Mutating an antibody against a BolA-like protein

The target, a fungal BolA-like protein: MLARLRPRSLRFYSTPSPPSGLSNNERALYQKLAKRFSPTALNVQDVSGGCGDFYAIVIASDEFKGLSKIKQHKLVNSALAEEIKSMHGLQLQTMLPGGK

The starting antibody, as heavy-chain and light-chain variable domains: VH: QVQLVESGGGVVRPGRSLRLSCAASGFIFSIFSMNWVRQAPGKGLEWVAYISHDGSSKYYRDSVKGRFTISRDDSKNTLYLQMNSLRTEDTAVYYCARNFYAYGPDGGLFTTINVWGLGTTVTVSS VL: DIVMTQSPLSLSVTPGEPASISCRSSQSLVNSNGVNLLDWYLQKPGHSPQLLIYLASKRLSGVPDRFSGSGSGTEYTLKISRVEAEDVGVYYCMQNLQLPYTFGQGTKLEIK

Computed backbone of the complex, before any changes:
């Protein structure tokens, strides 16, 4: 019985760890997107000088395969629906892994 | 901190050339469209040129078309304005300015210019 | 080109009193999403322009609530409910509906 049980392999995502120096809001956005999309590249930045008014996000994920850019953006905006309400603006760049 | 710093201004005679540079820091330069905006002494603001984030689209005010070229080098986080055949009416402080093209809180797309550089002075005189 | 017309071109205001600046455009600044693509900038003496109001009425963080923007279509207004000494400078409206982006002539605000 015990000889037939093996520990399950932990599922490893290729998602980069959050960079050091993120604000609390940047970190929360980063972690949410990392969990939802398992991105191969992710950058989240407050581009308003720390006021939290404007954010820029660059995200690459296999979840975007087969989707138009409009549909890719809708997926991200839906995942951030609560957070977007408290922002003044979100600049968003989505891509496939490898920059497509 | 987000910063834009222009350089390359100076005093030149009409018909000469200058190249302005704008060094960007504190943000991912490669995802932003950029502008040059100028201000003649004692006058208002005047848009000059625009370049898209990937460099594929460039636009100019009519009075500078064919004389000025906007370009970018994302590996150096730098925006450029090559100014040829300068005229006295090109005398101004030149600002580098960052576009922000974004989804608003209700999901609508909009644009704004939300970061301005310090400016560099160009004087074209005999 | 969209022509932007500001008035007045100069204001001299006693501290604590209101100020109002108007901006008209030669065509509607409403985009296909129904938003007004009109920004207000302040250029303090010796400084670069800074964004105050975008989408006609949205204040950035750190802009005091005595500043308010309103209007739609071709008519826009910036109001300062109680002018303070730090509000001195030149105010510009700008349309960003289409290239070329165009500015109003500017309104110089001074303290009496």
């Amino acid at each position: 019985m015990l000889a037939r049980l093996r520990p399950r392999s932990l599922r490893f995502y290729s998602t980069p760890s959050p960079p050091s120096g993120l604000s609390n809001n940047e970190r929360a956005l980063y972690q949410k997107l990392a969990k939802r999309f398992s991105p191969t590249a992710l950058n989240v930045q407050d581009v308003s000088g720390g006021c939290g008014d404007f954010y820029a996000i660059v995200i690459a994920s296999d979840e975007f395969k087969g989707l138009s850019k409009i549909k890719q953006h809708k997926l991200v905006n839906s995942a951030l629906a609560e957070e977007i309400k408290s922002m003044h603006g979100l600049q968003l760049q989505t891509m496939l892994p490898g920059g497509k | 901190q987000v910063q834009l710093v222009e350089s390359g201004g100076g005093v030149v005679r009409p018909g000469r050339s200058l190249r302005l540079s704008c060094a960007a820091s504190g943000f991912i330069f490669s995802i932003f469209s950029m502008n040059w905006v100028r201000q003649a002494p004692g006058k208002g603001l005047e848009w000059v040129a625009y370049i898209s984030h990937d460099g594929s689209s460039k636009y100019y005010r009519d009075s500078v078309k064919g004389r000025f070229t906007i370009s970018r080098d994302d590996s150096k986080n730098t925006l450029y304005l090559q100014m040829n055949s300068l005229r006295t009416e090109d005398t101004a402080v030149y600002y580098c300015a960052r576009n922000f093209y974004a989804y608003g809180p209700d999901g609508g797309l909009f644009t704004t210019i939300n970061v301005w550089g310090l400016g560099t002075t160009v004087t074209v005189s005999s | 080109d969209i022509v932007m017309t500001q008035s007045p071109l100069s204001l001299s205001v006693t501290p604590g009193e209101p100020a109002s600046i108007s901006c008209r455009s030669s065509q509607s600044l409403v985009n296909s999403n129904g938003v007004n693509l009109l920004d207000w900038y302040l250029q303090k003496p010796g400084h670069s322009p800074q964004l105050l109001i975008y989408l006609a009425s949205k204040r950035l963080s750190g802009v005091p609530d005595r500043f308010s923007g309103s209007g739609s279509g071709t008519e826009y207004t910036l109001k300062i409910s109680r002018v303070e000494a730090e509000d001195v400078g030149v105010y510009y409206c700008m349309q960003n509906l289409q290239l070329p982006y165009t500015f109003g002539q500017g309104t110089k605000l001074e303290i009496k």

The site spans target strands carrying Gln45, Phe54, Ala56 and Gly89 through Gln93. It also takes in the loop residues Val47, Asp53 and His88 and the helix residues His73 and Lys85.

All structures and binding effects described here are computed, not measured. Numbering runs sequentially along each chain. Antibody residues are marked heavy-chain or light-chain, and unmarked residues belong to the target. Each mutant is made from and compared with the template, the best design so far.

Problem. The backbone of heavy-chain Tyr101 hydrogen-bonds to target Gln91, and heavy-chain Ala102 rests against Gly89 and Leu90. What do heavy-chain Y101F and A102V do?

Solution. The mutant ranks far lower and is dropped. No reliable complex emerges, so contacts cannot explain the result. Branched valine may crowd the target strand, but neither mutation is tested alone.

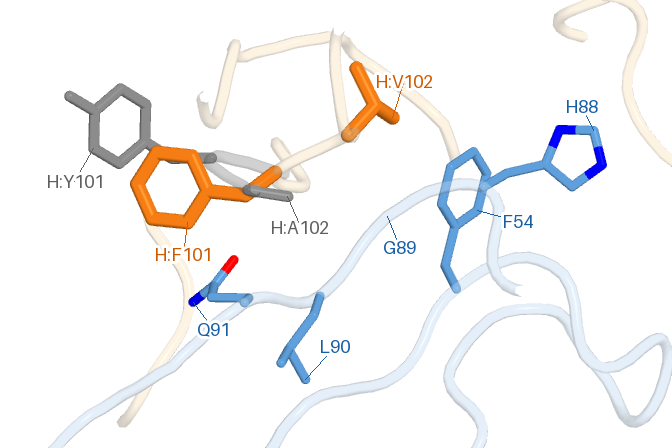
Heavy-chain A102V and Y101F are overlaid on the template's pose near target Gly89, Leu90 and Gln91, with old side chains gray, new ones orange and target residues blue. Here and below, any dashes link polar atoms that lie close in one sampled model; some don't hold up in repeat predictions, and the text doesn't count them.

Problem. Heavy-chain Phe100 lies against target Val47, Phe54, Gly89, Leu90 and Gln91. How does heavy-chain F100R fare?

Solution. Predicted binding is greatly reduced, and the template stays. The mutant cannot be placed with confidence, plausibly because arginine brings a charge into a largely nonpolar patch.

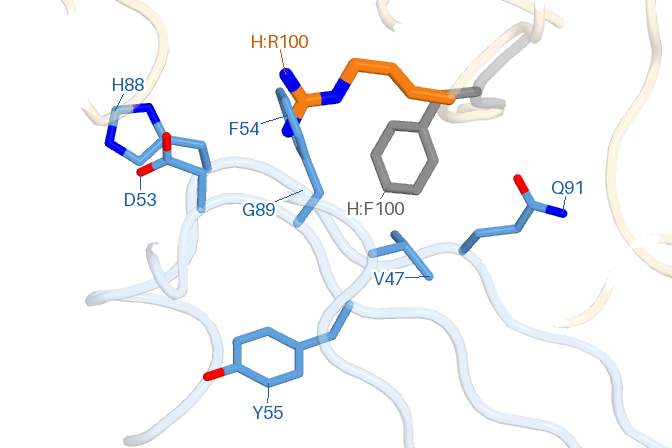
Heavy-chain F100R is overlaid on the template's pose near target Val47, Phe54 and Gln91.

Problem. Heavy-chain F100V replaces the same ring, with its contacts from target Val47 across to Gln91, with a small branched side chain. What follows?

Solution. This mutant comes out ahead in the prediction and becomes the template. Valine keeps only the contact with Phe54, which heavy-chain Phe110 now also reaches. A smaller side chain that stays nonpolar may let its neighbors settle more comfortably.

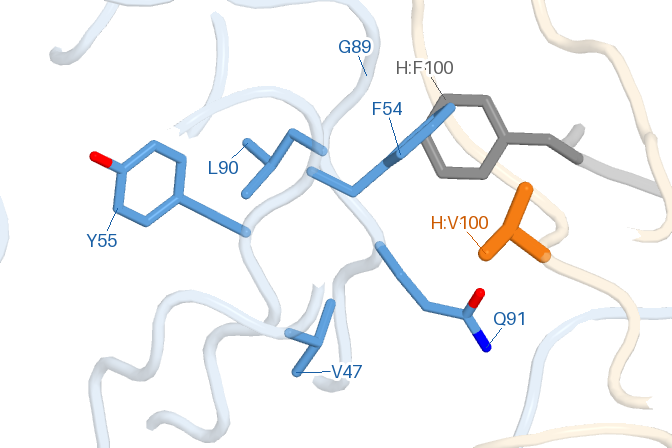
Heavy-chain F100V is shown with target Val47, Phe54 and Gly89 through Gln91.

Problem. Heavy-chain Tyr101 bonds through its backbone to target Gln91, while light-chain Tyr54, a framework residue, touches and hydrogen-bonds to His88. What comes of heavy-chain Y101E with light-chain Y54N?

Solution. Predicted binding is improved, and both mutations enter the template. Glutamate keeps the backbone bond, while asparagine only grazes Phe54 and His88. Heavy-chain Thr112 now meets Phe54 and light-chain Leu60 meets His88, though heavy-chain Ile28 loses its backbone bond to Gln45. Removing the light-chain ring may make room for neighbors, but either mutation could be responsible.

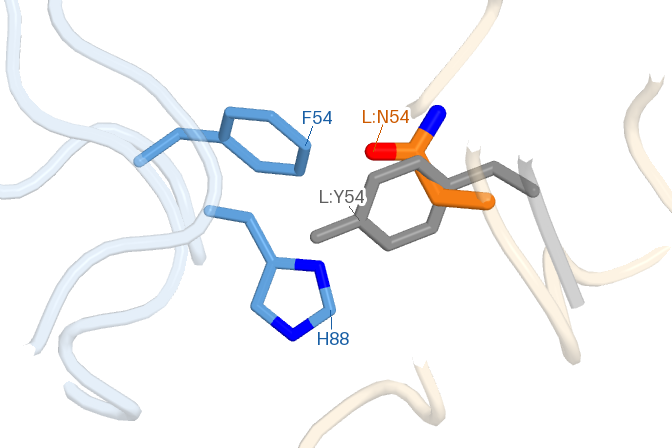
Light-chain Y54N appears beside target Phe54 and His88.

Problem. Heavy-chain Phe110 contacts target Phe54, His88 and Gly89, and the backbone of light-chain Arg59 hydrogen-bonds to His88. Where does heavy-chain F110M with light-chain R59L rank?

Solution. It ranks lower and is set aside. Methionine finds no lasting contact, leucine just brushes His88, and heavy-chain Ala102 loses Gly89 and Leu90. A flexible methionine may support this region less well than a flat ring, although this pair alone cannot establish that.

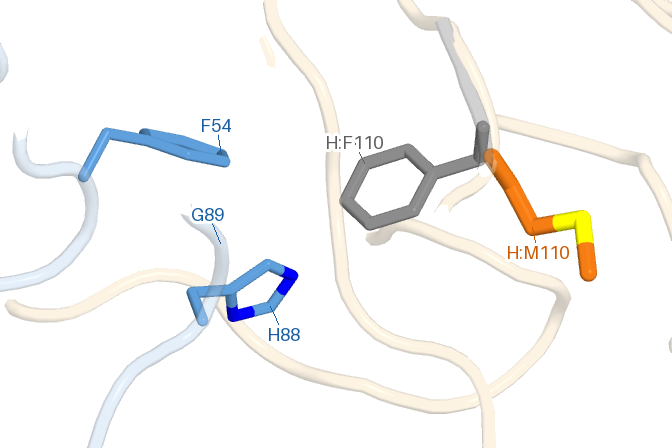
Heavy-chain F110M is shown with target Phe54, His88 and Gly89.

Problem. Heavy-chain Tyr103 hydrogen-bonds to target His73, nestles against His73, Asn77 and Leu92, and pairs backbone to backbone with Leu90. Heavy-chain Pro105 skims Ile84, Lys85, Met87 and His88. What happens with heavy-chain Y103N and P105G?

Solution. The mutant scores far below the template, which stays. Asparagine makes only a backbone bond, now to His88, and glycine has no stable contact. Heavy-chain Ala102 and Phe110 also lose contacts. Losing the ring, loosening the loop, or both may shift its alignment along the target strand.

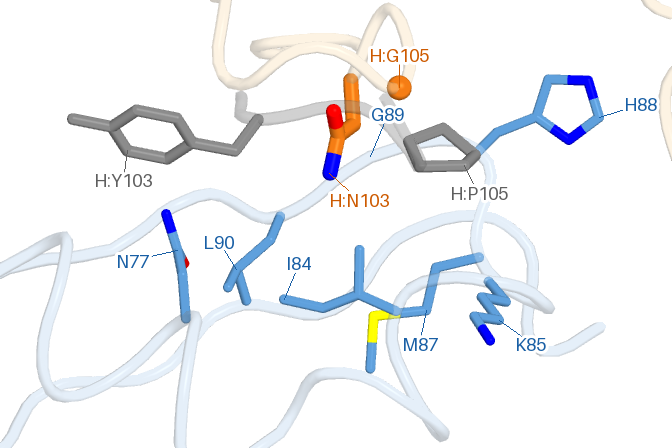
Heavy-chain Y103N and P105G are shown near target Asn77, Lys85, His88 and Leu90.

Problem. Heavy-chain Val100 touches target Phe54, and light-chain Asn54 grazes Phe54 and His88. What if heavy-chain V100F and light-chain N54Y restore the original rings?

Solution. The pair is expected to hurt greatly and is not kept. Phenylalanine regains its broad contacts, and tyrosine hydrogen-bonds to His88 again, yet heavy-chain Phe110 and Thr112 lose Phe54. The rings may gain their contacts at the expense of the overall fit. Heavy-chain Glu101 is still present, so by itself it does not appear to account for the earlier gains.

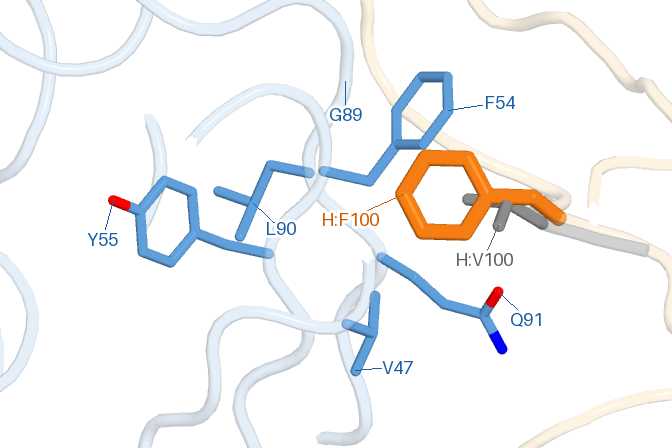
Heavy-chain V100F appears among target Val47, Phe54, Tyr55 and Gly89 through Gln91.

Problem. Heavy-chain Gly104 lightly touches target Ile84 and His88, as light-chain Asn54 does Phe54 and His88. How does heavy-chain G104F with light-chain N54Y compare?

Solution. It comes out far behind in the prediction, leaving the template in place. There is no dependable structure to explain why. Crowding near His88 is possible, as is the loss of a backbone shape that glycine permits.

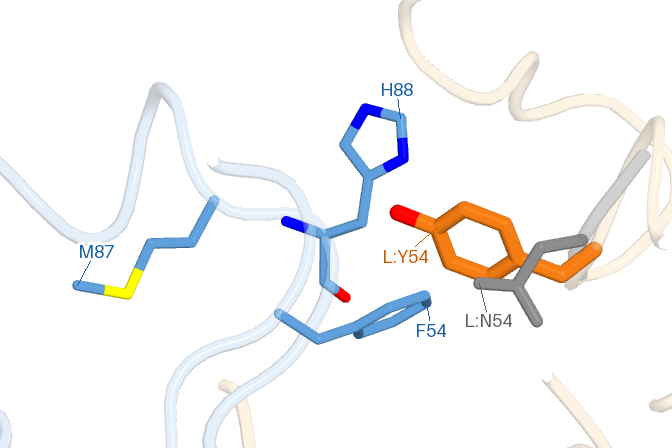
Light-chain N54Y is shown with target Phe54, Met87 and His88.

Problem. Light-chain Arg59 hydrogen-bonds through its backbone to target His88. What does light-chain R59L do alone?

Solution. Predicted binding is essentially unchanged, and the template keeps arginine. Leucine makes the same backbone bond, so the side chain seems to matter little. This points to heavy-chain F110M as the likelier cause of the earlier pair's decline.

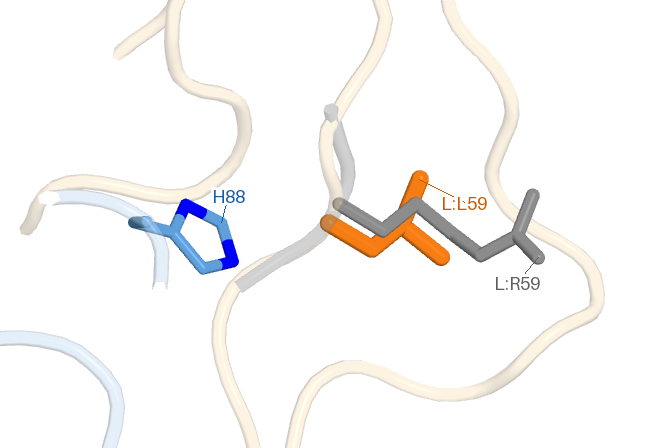
Light-chain R59L appears beside target His88.

Problem. Heavy-chain Arg98 hydrogen-bonds to the backbone of target Val47, and heavy-chain Tyr103 engages His73, Asn77, Leu90 and Leu92. What results from heavy-chain R98M and Y103L?

Solution. The mutant ranks much lower and is discarded. Methionine touches Val47 without the hydrogen bond, and leucine scarcely reaches Asn77, Gly89 and Leu90. Both replacements lack a side-chain hydrogen-bond donor, so either could contribute.

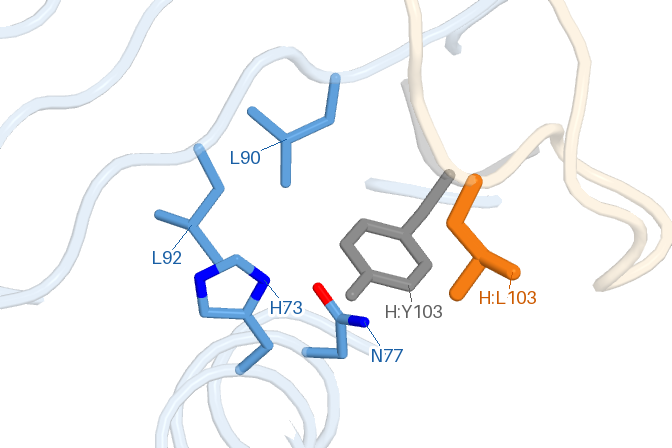
Heavy-chain Y103L is shown with target His73, Asn77, Leu90 and Leu92.

Problem. Heavy-chain Phe32 sits against target Val47 and Gln91, and heavy-chain Asn114 against Phe54. How do heavy-chain F32W and N114Y fare?

Solution. Predicted binding is sharply reduced, and neither is retained. Tryptophan adds a contact with Ala56 and tyrosine with Ser48, while heavy-chain Thr112 loses Phe54. The contacts do not readily explain so large a drop, though the extra bulk may strain the fit.

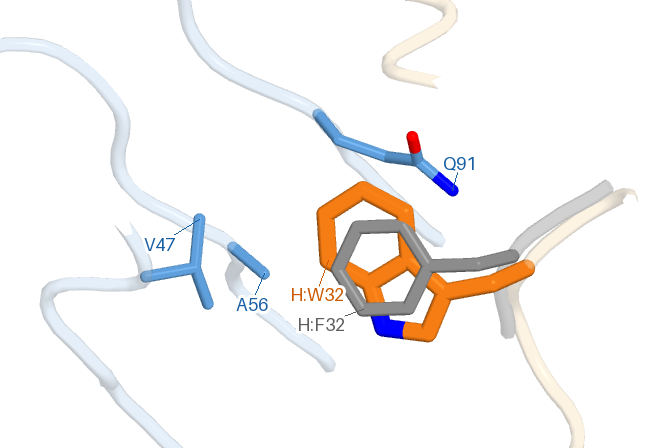
Heavy-chain F32W appears with target Val47, Ala56 and Gln91.

Problem. Heavy-chain Arg98 bonds to the target backbone at Val47, and heavy-chain Gly104 skims Ile84 and His88. What is the effect of heavy-chain R98T with G104P?

Solution. The pair scores far below the template and is dropped. Threonine makes no lasting contact, and proline only brushes Asn77. Heavy-chain Tyr103 loses its His73 bond and its Asn77 contact. Threonine is probably too short to reach Val47, and proline may bend the loop away from its earlier path.

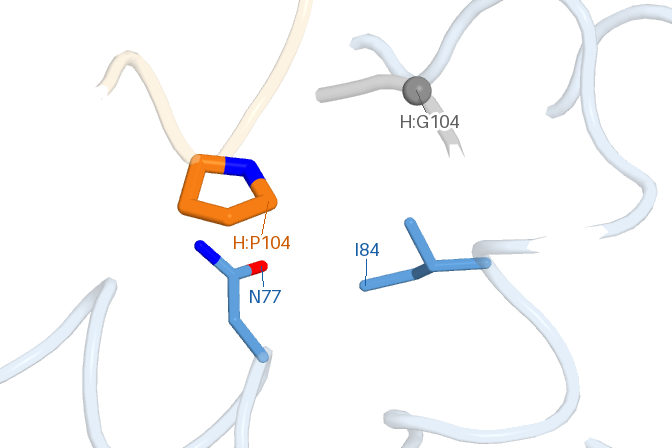
Heavy-chain G104P is shown near target Asn77 and Ile84, with the template overlaid on the mutant's pose.

Problem. Heavy-chain Val100 contacts target Phe54, while heavy-chain Tyr103 meets His73, Asn77, Leu90 and Leu92. Where do heavy-chain V100I and Y103L place the mutant?

Solution. It falls far behind in the prediction, so the template holds. Isoleucine still touches Phe54. Leucine keeps Asn77 and the backbone bond to Leu90 but loses His73 and Leu92. The missing tyrosine ring and hydroxyl are the likelier cause, though isoleucine's added size may contribute.

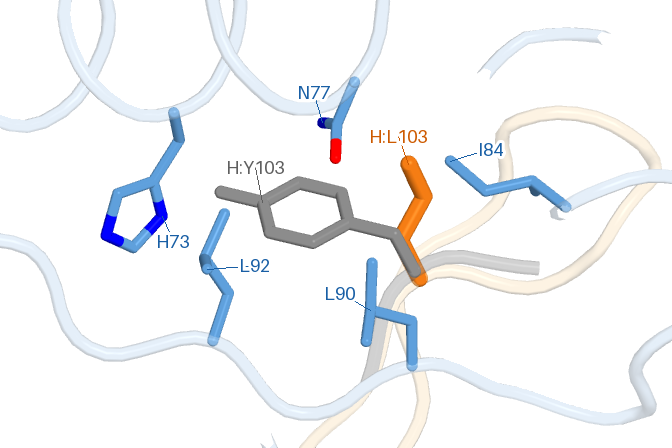
Heavy-chain Y103L appears among target His73, Asn77, Ile84, Leu90 and Leu92.

Problem. Light-chain Asn54 grazes target Phe54 and His88. Light-chain Ser61 touches Cys51 and hydrogen-bonds to Asp53 through both backbone and side chain. What do light-chain N54D and S61M do?

Solution. Together they are expected to hurt, and neither is adopted. Aspartate gains a hydrogen bond to His88, while light-chain Arg59 loses its own. Methionine keeps Cys51 but gives up the bonds to Asp53, suggesting that a small hydroxyl group better suits this acidic residue.

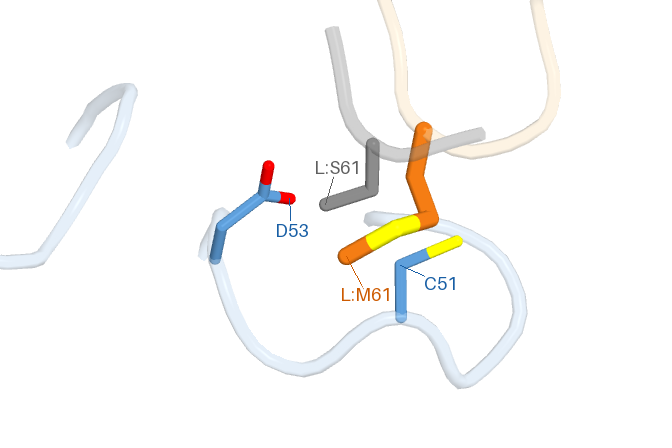
Light-chain S61M is shown with target Cys51 and Asp53.

Problem. Heavy-chain Gly108 has no persistent target contact, and heavy-chain Asn114 rests on Phe54. How does the mutant with heavy-chain G108H and N114D compare?

Solution. It ranks higher and becomes the template. Histidine makes no stable contact, and aspartate still rests on Phe54. Elsewhere, heavy-chain Phe27 reaches Val47, and heavy-chain Ile28 touches Gln45 and regains its backbone bond there. Contacts at the mutated positions do not explain the gain, which may come indirectly from loop shape or charge.

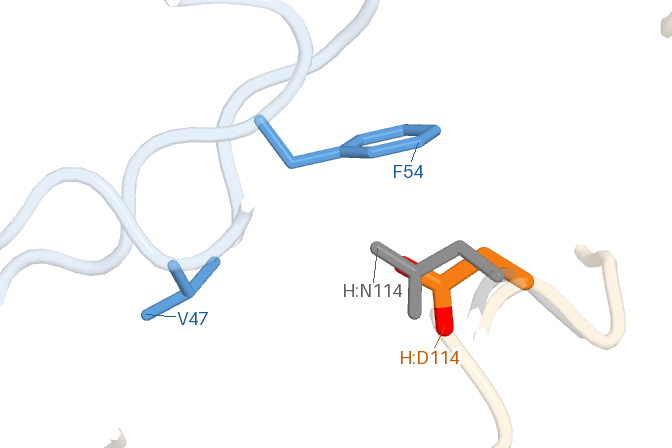
Heavy-chain N114D appears near target Val47 and Phe54.

Problem. Heavy-chain His53 just reaches target Gln93, and heavy-chain Tyr103 still engages His73, Asn77, Leu90 and Leu92. What follows from heavy-chain H53Y and Y103D?

Solution. Predicted binding is much reduced, and the template stays. The new tyrosine likewise only brushes Gln93, while aspartate keeps just the backbone bond to Leu90. A short, charged side chain probably cannot cover the surface between His73 and Leu92 as the ring does.

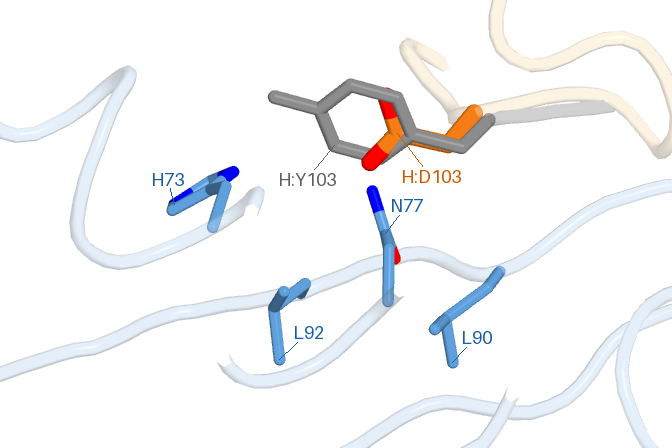
Heavy-chain Y103D is shown with target His73, Asn77, Leu90 and Leu92.

Problem. Heavy-chain His53 makes glancing contact with target Gln93, and light-chain Asn54 with His88. How does heavy-chain H53T with light-chain N54I fare?

Solution. The mutant scores below the template and is not kept. Threonine has no lasting contact, isoleucine presses against Phe54 and His88, and heavy-chain Ile28 loses its packing against Gln45. Closer contact from light-chain position 54 again brings no evident benefit, though the two mutations cannot be separated.

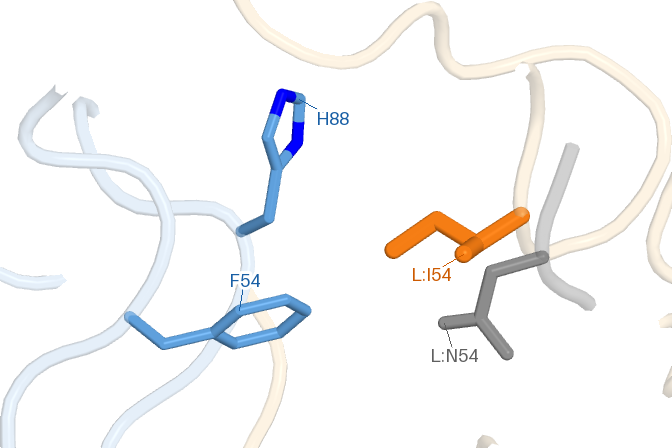
Light-chain N54I appears beside target Phe54 and His88.

The best design carries heavy-chain F100V, Y101E, G108H and N114D with light-chain Y54N, and its predicted binding is greatly improved over the start.

Its sequence: VH: QVQLVESGGGVVRPGRSLRLSCAASGFIFSIFSMNWVRQAPGKGLEWVAYISHDGSSKYYRDSVKGRFTISRDDSKNTLYLQMNSLRTEDTAVYYCARNVEAYGPDGHLFTTIDVWGLGTTVTVSS VL: DIVMTQSPLSLSVTPGEPASISCRSSQSLVNSNGVNLLDWYLQKPGHSPQLLINLASKRLSGVPDRFSGSGSGTEYTLKISRVEAEDVGVYYCMQNLQLPYTFGQGTKLEIK

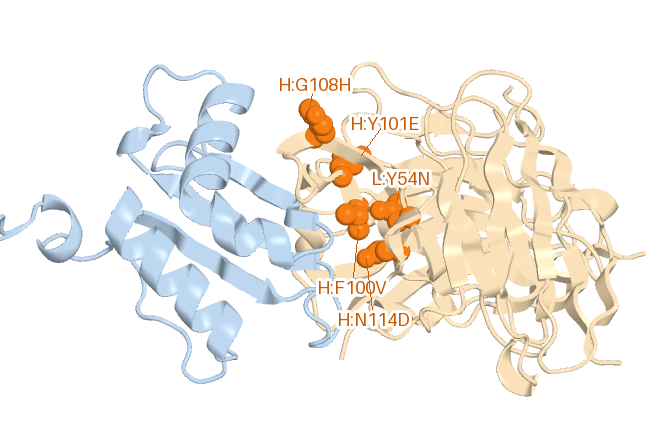
The whole final complex is shown with the target pale blue, the antibody pale orange and side chains that differ from the start as orange spheres.

The predictions favor a binder whose third heavy-chain loop lies along target Gly89 to Leu92, with backbone bonds from heavy-chain positions 101 and 103 and a small alanine between them. Heavy-chain Tyr103 looks like the main anchor, offering a ring to Asn77 and Leu92 and a hydroxyl to His73. Every mutant replacing it ranks far lower, although each carries a second mutation.

Around target Phe54 and His88, the predictions favor a small nonpolar residue at heavy-chain 100 and an aromatic ring at heavy-chain 110. With less certainty, they favor aspartate at heavy-chain 114 and a compact, neutral asparagine at light-chain 54. Heavy-chain Ile31 and Phe32 supply nonpolar cover for Ala56, while the hydrogen bonds from heavy-chain Arg98 to Val47 and light-chain Ser61 to Asp53 appear worth preserving.

The predictions argue against arginine at heavy-chain 100 and, on evidence from paired mutations, against replacing heavy-chain Gly104 or enlarging heavy-chain 32, heavy-chain 114 or light-chain 54. On this target, they tend to favor side chains that leave their neighbors room over those that make the most contacts themselves.